Mutating a minibinder against signal recognition particle 19 kDa protein

Target, signal recognition particle 19 kDa protein from the TACK group: MDRGEGKLRERNYKILYPVYFDAKATRSEGRRVPLNLAVKRPKADDILIALRKMGIKAEISGESHPSRWFRREGRVIAETNMKKTYLIREVAKKLKEAYILEENRKDRESY

Starting binder: MSPQERAELREVVRSHNEYVERQARAAGGGMSPREYMELEDRIAENMPEEVLEAAARRLAERQ

Co-folded model of the target and the binder:
Amino acid sequence: MDRGEGKLRERNYKILYPVYFDAKATRSEGRRVPLNLAVKRPKADDILIALRKMGIKAEISGESHPSRWFRREGRVIAETNMKKTYLIREVAKKLKEAYILEENRKDRESY
Amino acid sequence: MSPQERAELREVVRSHNEYVERQARAAGGGMSPREYMELEDRIAENMPEEVLEAAARRLAERQ
Repeated sequence: MDRGEGKLRERNYKILYPVYFDAKATRSEGRRVPLNLAVKRPKADDILIALRKMGIKAEISGESHPSRWFRREGRVIAETNMKKTYLIREVAKKLKEAYILEENRKDRESY
Repeated sequence: MSPQERAELREVVRSHNEYVERQARAAGGGMSPREYMELEDRIAENMPEEVLEAAARRLAERQ
């Protein structure tokens, strides 16, 4: 009778947009971190990876929404009790680390 | 994360998206990006019963 009925009603979800972390966005446009924690061209996939490295269940939205420019690059839903502001900061740190590593890789030829 | 948990989140986000769009259209449009994202986040933290029921129904249909 109650097979497949996960108890969804009391779960805590947070929505994360790439624009939260975007160095090219103003705060009024949706950036939520200071510029020293922001990255160029953050992607939803990058956010998803960061969340999963933190042990947080997360998925990318399956539907694009072209009428909302800040949603064109997708977004991530996370299931977590972490406060939104703390979650954003921790994700930003991981994005920044990954971005710096990728920039260094581009500047050097290595195997 | 198990395949079941992944499917759960996918259906939750799908139903949440549809609900938020309906609320934004009912508000008459003109919502700034910040206002829209705040609405989405508020709804995600206090999911309406109909969103969760729709997600659960869709998840059961995938089984």

All structures and effects on binding described here are computed predictions, and none has been tested by experiment.

1. The first design alters the starting binder with Arg10→Phe + Glu21→Tyr. Arg10 forms a salt bridge with target Glu59, while Glu21 pairs with target Arg68 and hydrogen-bonds to target His65. The predicted effect is strongly negative, so the starting binder remains the current lead. No reliable binding pose emerges. Losing charge pairs is a plausible cause, though neither mutation can be blamed individually.

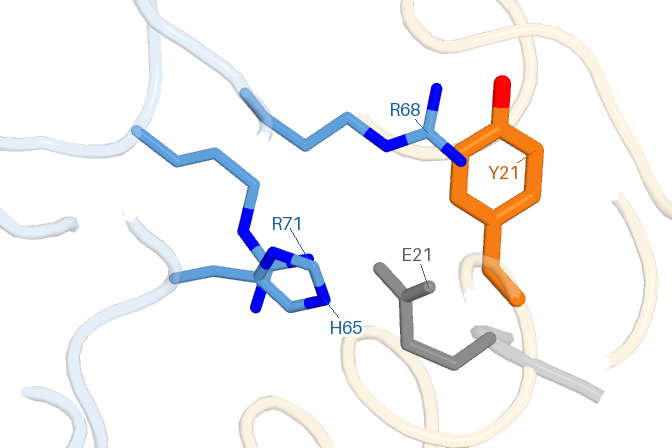
Glu21→Tyr is overlaid on the earlier pose near target His65, Arg68 and Arg71, with the old side chain gray, the new one orange and target residues blue. Here and below, any dashes link polar atoms that lie close in one sampled model; the description keeps to bonds found in a majority of the models.

2. Glu45→Tyr replaces a residue in the binder's second helix that rests against target Lys14. Predicted affinity decreases sharply, and the mutation is dropped. The binder can no longer be placed with confidence, perhaps because an acidic side chain suits the neighboring lysine even without a salt bridge.

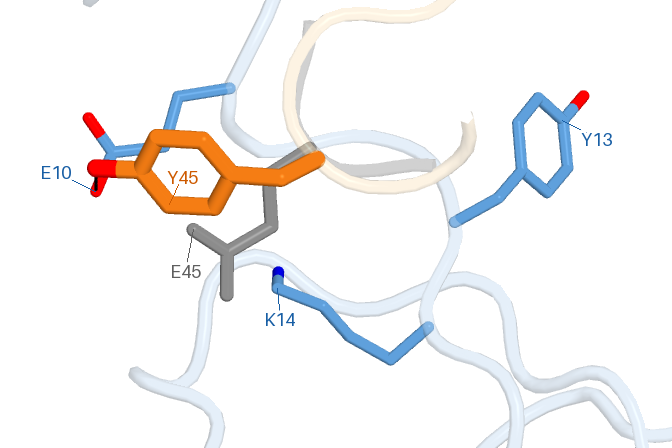
Glu45→Tyr is shown with target Glu10, Tyr13 and Lys14.

3. Tyr36→Asp changes a second-helix residue whose ring lies against target Arg68 and Phe70. This is predicted to impair binding severely and is discarded. The pose becomes uncertain. A short carboxylate probably cannot replace the ring's broad contact surface, despite the nearby positive charge.

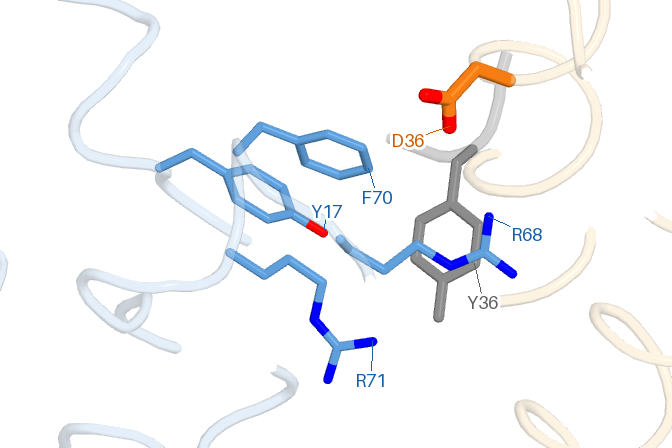
Tyr36→Asp is overlaid on the earlier pose beside target Arg68, Phe70 and Arg71.

4. Arg6→His replaces a first-helix arginine that pairs with target Glu59 but also sits near target Arg52. Predicted affinity is essentially unchanged, and the current lead stays. Histidine hydrogen-bonds to target Glu59, so relief from repulsion may offset the lost salt bridge.

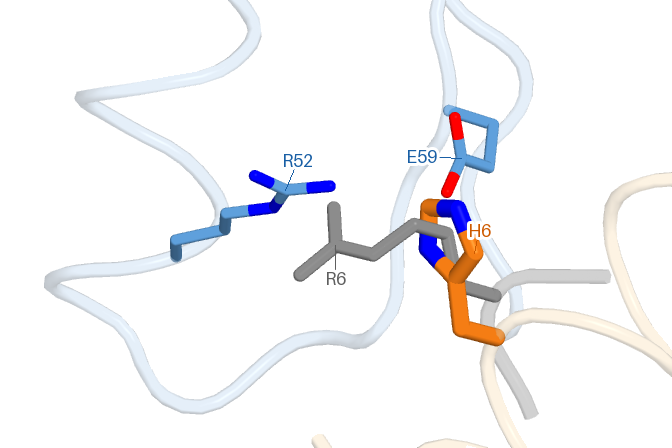
Arg6→His is shown with target Arg52 and Glu59.

5. Ala44→Arg lengthens a second-helix side chain that touches target Ile15. The design greatly underperforms the current lead in silico and is set aside. No dependable pose is found, possibly because this close, nonpolar contact cannot accommodate a long, charged residue.

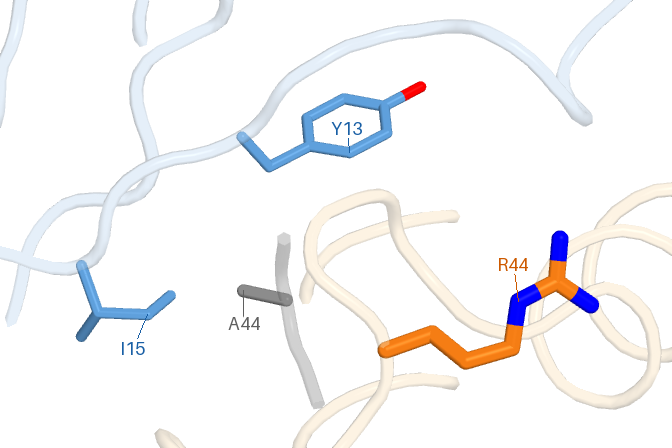
Ala44→Arg is overlaid on the earlier pose beside target Tyr13 and Ile15.

6. Tyr36→Phe removes the hydroxyl from the ring that meets target Arg68 and Phe70. The predicted effect is neutral, so tyrosine stays. Phenylalanine keeps both contacts and also reaches target Arg71. Together with the aspartate result, this suggests that the ring matters more than its hydroxyl.

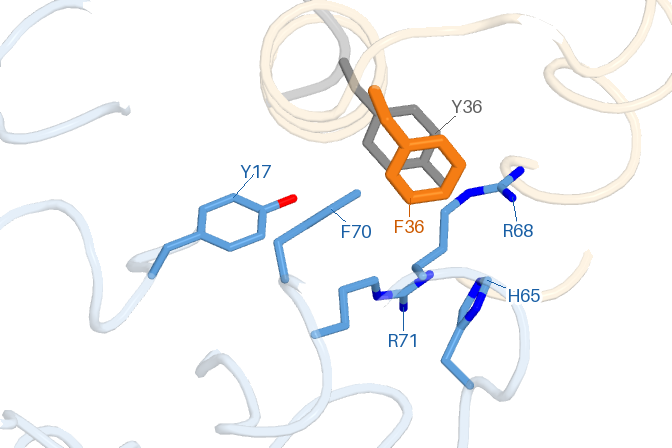
Tyr36→Phe is shown with target Arg68, Phe70 and Arg71.

7. Val13→Ile adds one carbon to a first-helix residue that contacts target Ser61 and Ile77. The mutation is predicted to improve binding, and this design becomes the current lead. Isoleucine retains both neighbors and extends to target Glu59, probably filling the space over the target's strands more completely.

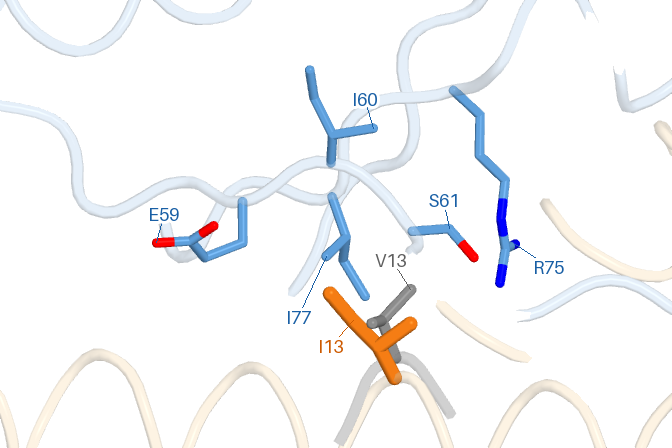
Val13→Ile is shown with target Glu59, Ser61 and Ile77.

8. Glu40→Trp + Asp41→Met replaces adjacent acids in the second helix. Glu40 hydrogen-bonds to target Tyr17 and pairs with target Arg71 and Arg75, while Asp41 pairs with target Arg32 and Lys84. Predicted affinity decreases steeply, and neither mutation is kept. The model finds no convincing pose. This basic patch likely needs negative partners, although the two mutations' effects cannot be separated.

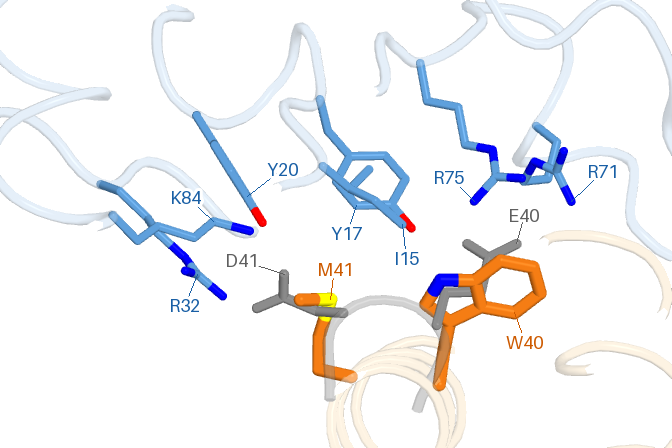
Glu40→Trp + Asp41→Met is overlaid on the earlier pose near target Tyr17, Arg32, Arg71, Arg75 and Lys84.

9. Arg34→Met changes a second-helix residue that hydrogen-bonds to the backbone of target Ser28. The design outperforms the current lead in silico and replaces it. Methionine settles against target Gly30. An uncharged, flexible chain may suit this spot better, given the target's Arg27 and Arg32 in the same stretch.

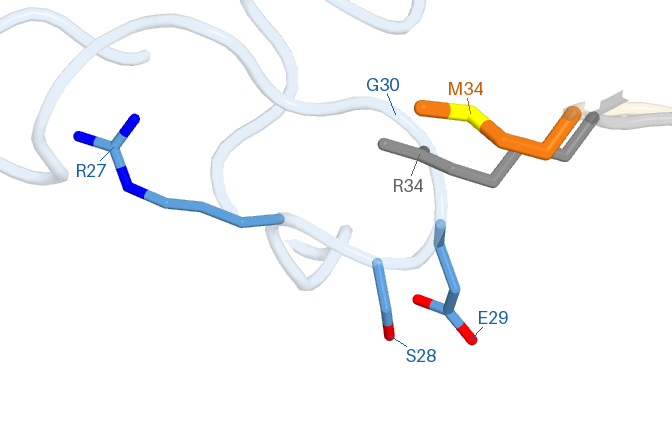
Arg34→Met is shown with target Arg27, Ser28, Glu29 and Gly30.

10. Asn17→Glu puts a charge where the first helix hydrogen-bonds to target Ser61 and Arg75. The predicted effect is negative, and asparagine stays. Glutamate keeps the serine bond and gains a salt bridge to the arginine, but binder Glu40 loses its packing against that same arginine. The two acids may be competing for one partner.

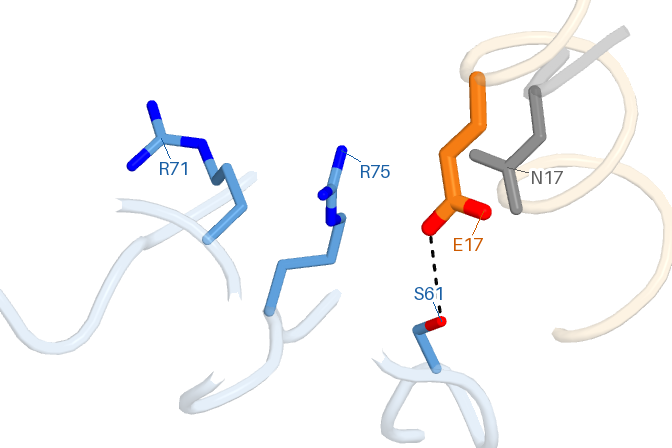
Asn17→Glu is shown with target Ser61, Arg71 and Arg75.

11. Ser15→Ala changes a first-helix residue with no consistent target contact. Predicted affinity decreases, leaving the current lead in place. Alanine makes no lasting contact either, so the contacts do not explain this result.

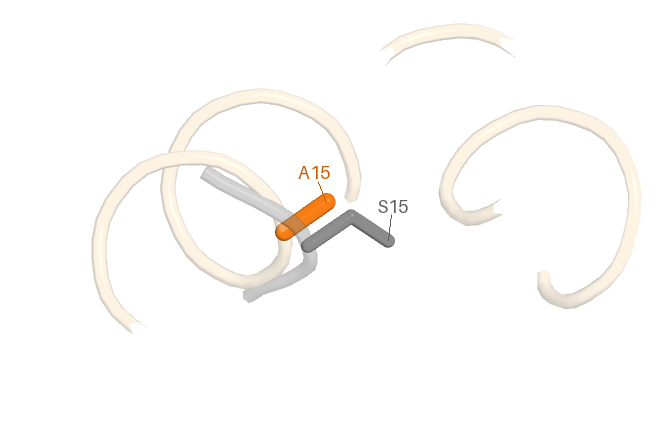
Ser15→Ala is shown with no target residue close enough to draw.

12. Ser15→Ala + Ile43→Val combines that mutation with a smaller side chain in the second helix. Neither original residue consistently touches the target. The pair is predicted to improve binding, and both mutations enter the current lead. Val43 just grazes target Tyr13. Elsewhere, binder Leu9 gains contact with target Ile77 and binder Ile13 with target Tyr13, while binder Glu5 trades a salt bridge with target Lys57 for a backbone hydrogen bond with target Arg11. Since Ala15 alone is unfavorable, Val43 appears to make the difference in this background, perhaps by letting the helices settle differently.

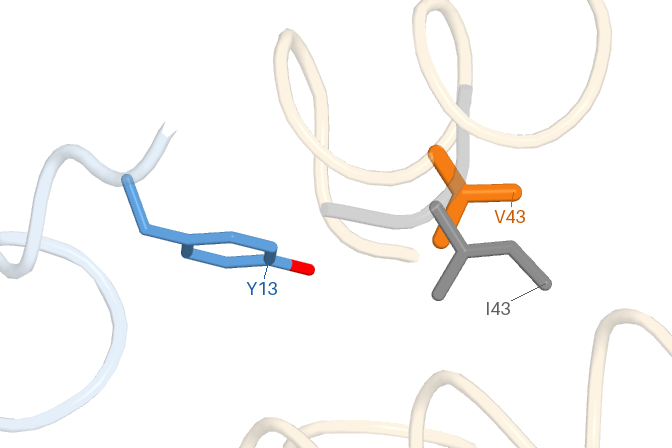
Ile43→Val is shown with target Tyr13.

13. Ala56→Leu enlarges a third-helix residue that only brushes target Glu5 and Leu8. Predicted affinity holds steady, and the mutation is not adopted. Leucine meets both residues more fully, but binder Met47 loses contact with target Arg9 and Tyr13, which may cancel the gain.

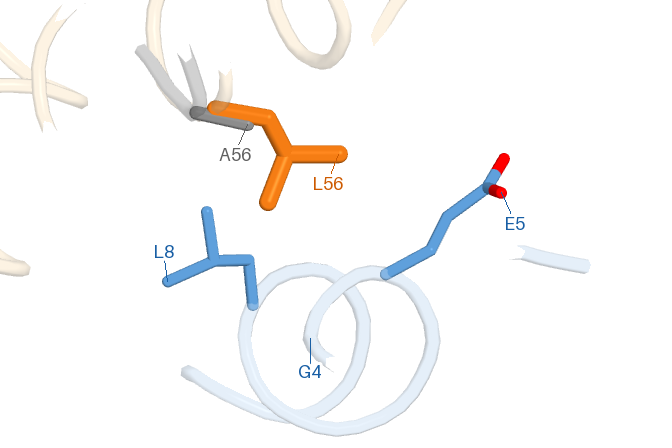
Ala56→Leu is shown with target Gly4, Glu5 and Leu8.

14. His16→Trp replaces a first-helix residue that hydrogen-bonds to target Tyr13 and lies against both it and target Ile15. The design underperforms in silico, so histidine is retained. Tryptophan touches target Ile15, Arg75 and Ile77 but leaves the tyrosine. The new surface apparently does not repay the lost hydrogen bond and ring contact.

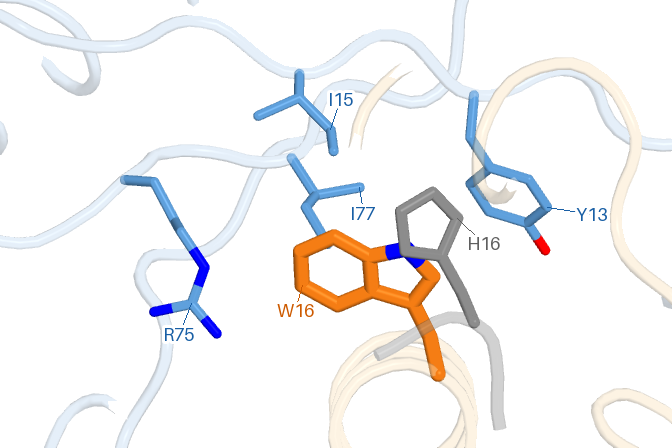
His16→Trp is shown with target Tyr13, Ile15, Arg75 and Ile77.

15. Arg10→Tyr + Glu49→Gly alters the first and third helices. Arg10 pairs with target Glu59, and Glu49 pairs with target Arg9 while sitting near the like-charged target Glu5. The predicted effect is neutral, and the current lead stands. Tyr10 lightly touches target Glu63, and Gly49 has no stable contact. These salt bridges seem dispensable together, which hints that losing binder Glu21 matters more in the first design.

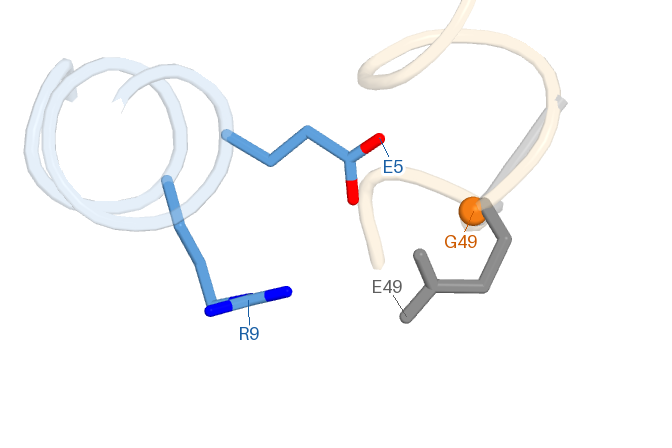
Glu49→Gly is shown with target Glu5 and Arg9.

16. Ile13→Phe places a ring where isoleucine now contacts target Tyr13 and Ile77. This is predicted to impair binding greatly, and isoleucine stays. Phenylalanine reaches target Ile15, Ile60, Ser61, Arg75, Val76 and Ile77 but loses target Tyr13, to which binder His16 also stops hydrogen-bonding. The ring probably exceeds the space that isoleucine fills, disturbing its neighbors despite touching more of the target.

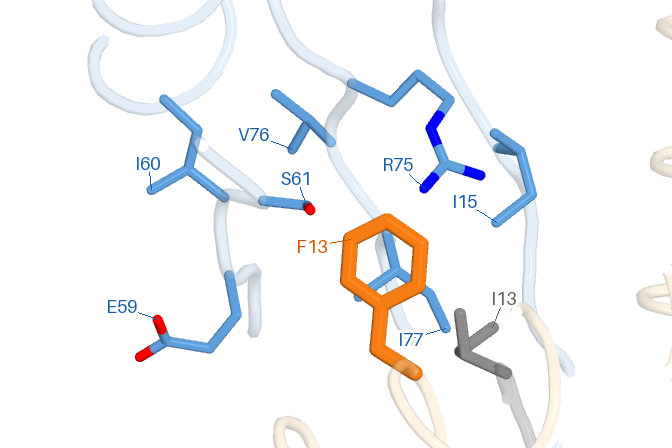
Ile13→Phe is shown with target Ile15, Ile60, Ser61, Arg75, Val76 and Ile77.

17. Tyr36→Trp enlarges a ring that now rests against target Arg68, Phe70 and Arg71 and hydrogen-bonds to the last of these. Predicted affinity decreases markedly, and the mutation is rejected. Tryptophan keeps target Arg68 and Phe70 but loses Arg71, and the binder shifts, breaking its Glu8 contacts with target Lys7 and Leu8. Because phenylalanine is tolerated in an earlier design, bulk is a likelier cause than the missing hydroxyl.

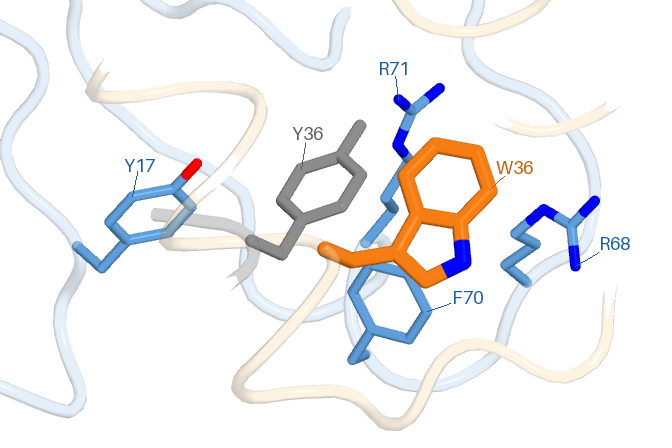
Tyr36→Trp is shown with target Tyr17, Arg68, Phe70 and Arg71.

The best overall is design 12, which carries Val13→Ile + Ser15→Ala + Arg34→Met + Ile43→Val. It far outperforms the starting binder in silico, and its interface is modeled with confidence.

Final binder: MSPQERAELREVIRAHNEYVERQARAAGGGMSPMEYMELEDRVAENMPEEVLEAAARRLAERQ

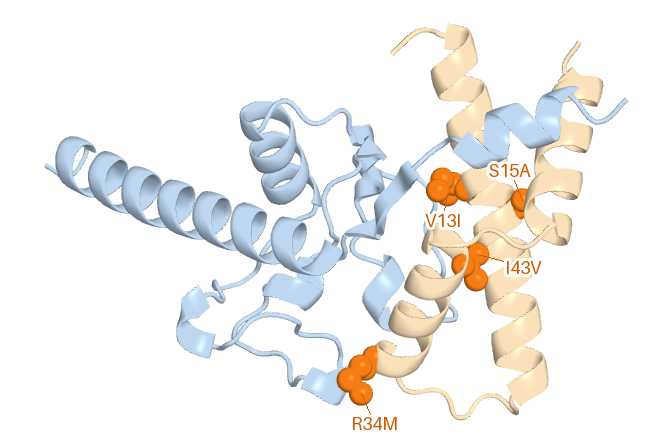
The final complex shows the target in pale blue and the binder in pale orange, with side chains that differ from the start as orange spheres.

For this target, the predictions favor closely fitted nonpolar contacts alongside acidic residues. Binder Leu9, Val12, Ile13, His16, Ala44 and Met47 cover the surface around target Leu8, Tyr13, Ile15 and Ile77. Size appears to matter here: binder position 13 prefers isoleucine to valine or phenylalanine, position 16 prefers hydrogen-bonding histidine to tryptophan, and position 44 prefers alanine to arginine. Binder Pro33, Tyr36 and Met37 gather around target Phe70, with tyrosine or phenylalanine favored at position 36 and methionine favored over arginine at nearby position 34.

The predictions also favor keeping binder Glu21, Glu40 and Asp41 opposite the basic patch of target Arg32, Arg68, Arg71, Arg75 and Lys84, although that evidence comes from paired mutations. Single mutations support keeping binder Glu45 and the neutral Asn17, whereas binder positions 6, 10, 49 and 56 look more permissive. The changes the models most disfavor are exchanging those central acids for hydrophobic residues, removing the ring at position 36, and adding bulky side chains where smaller ones already fit.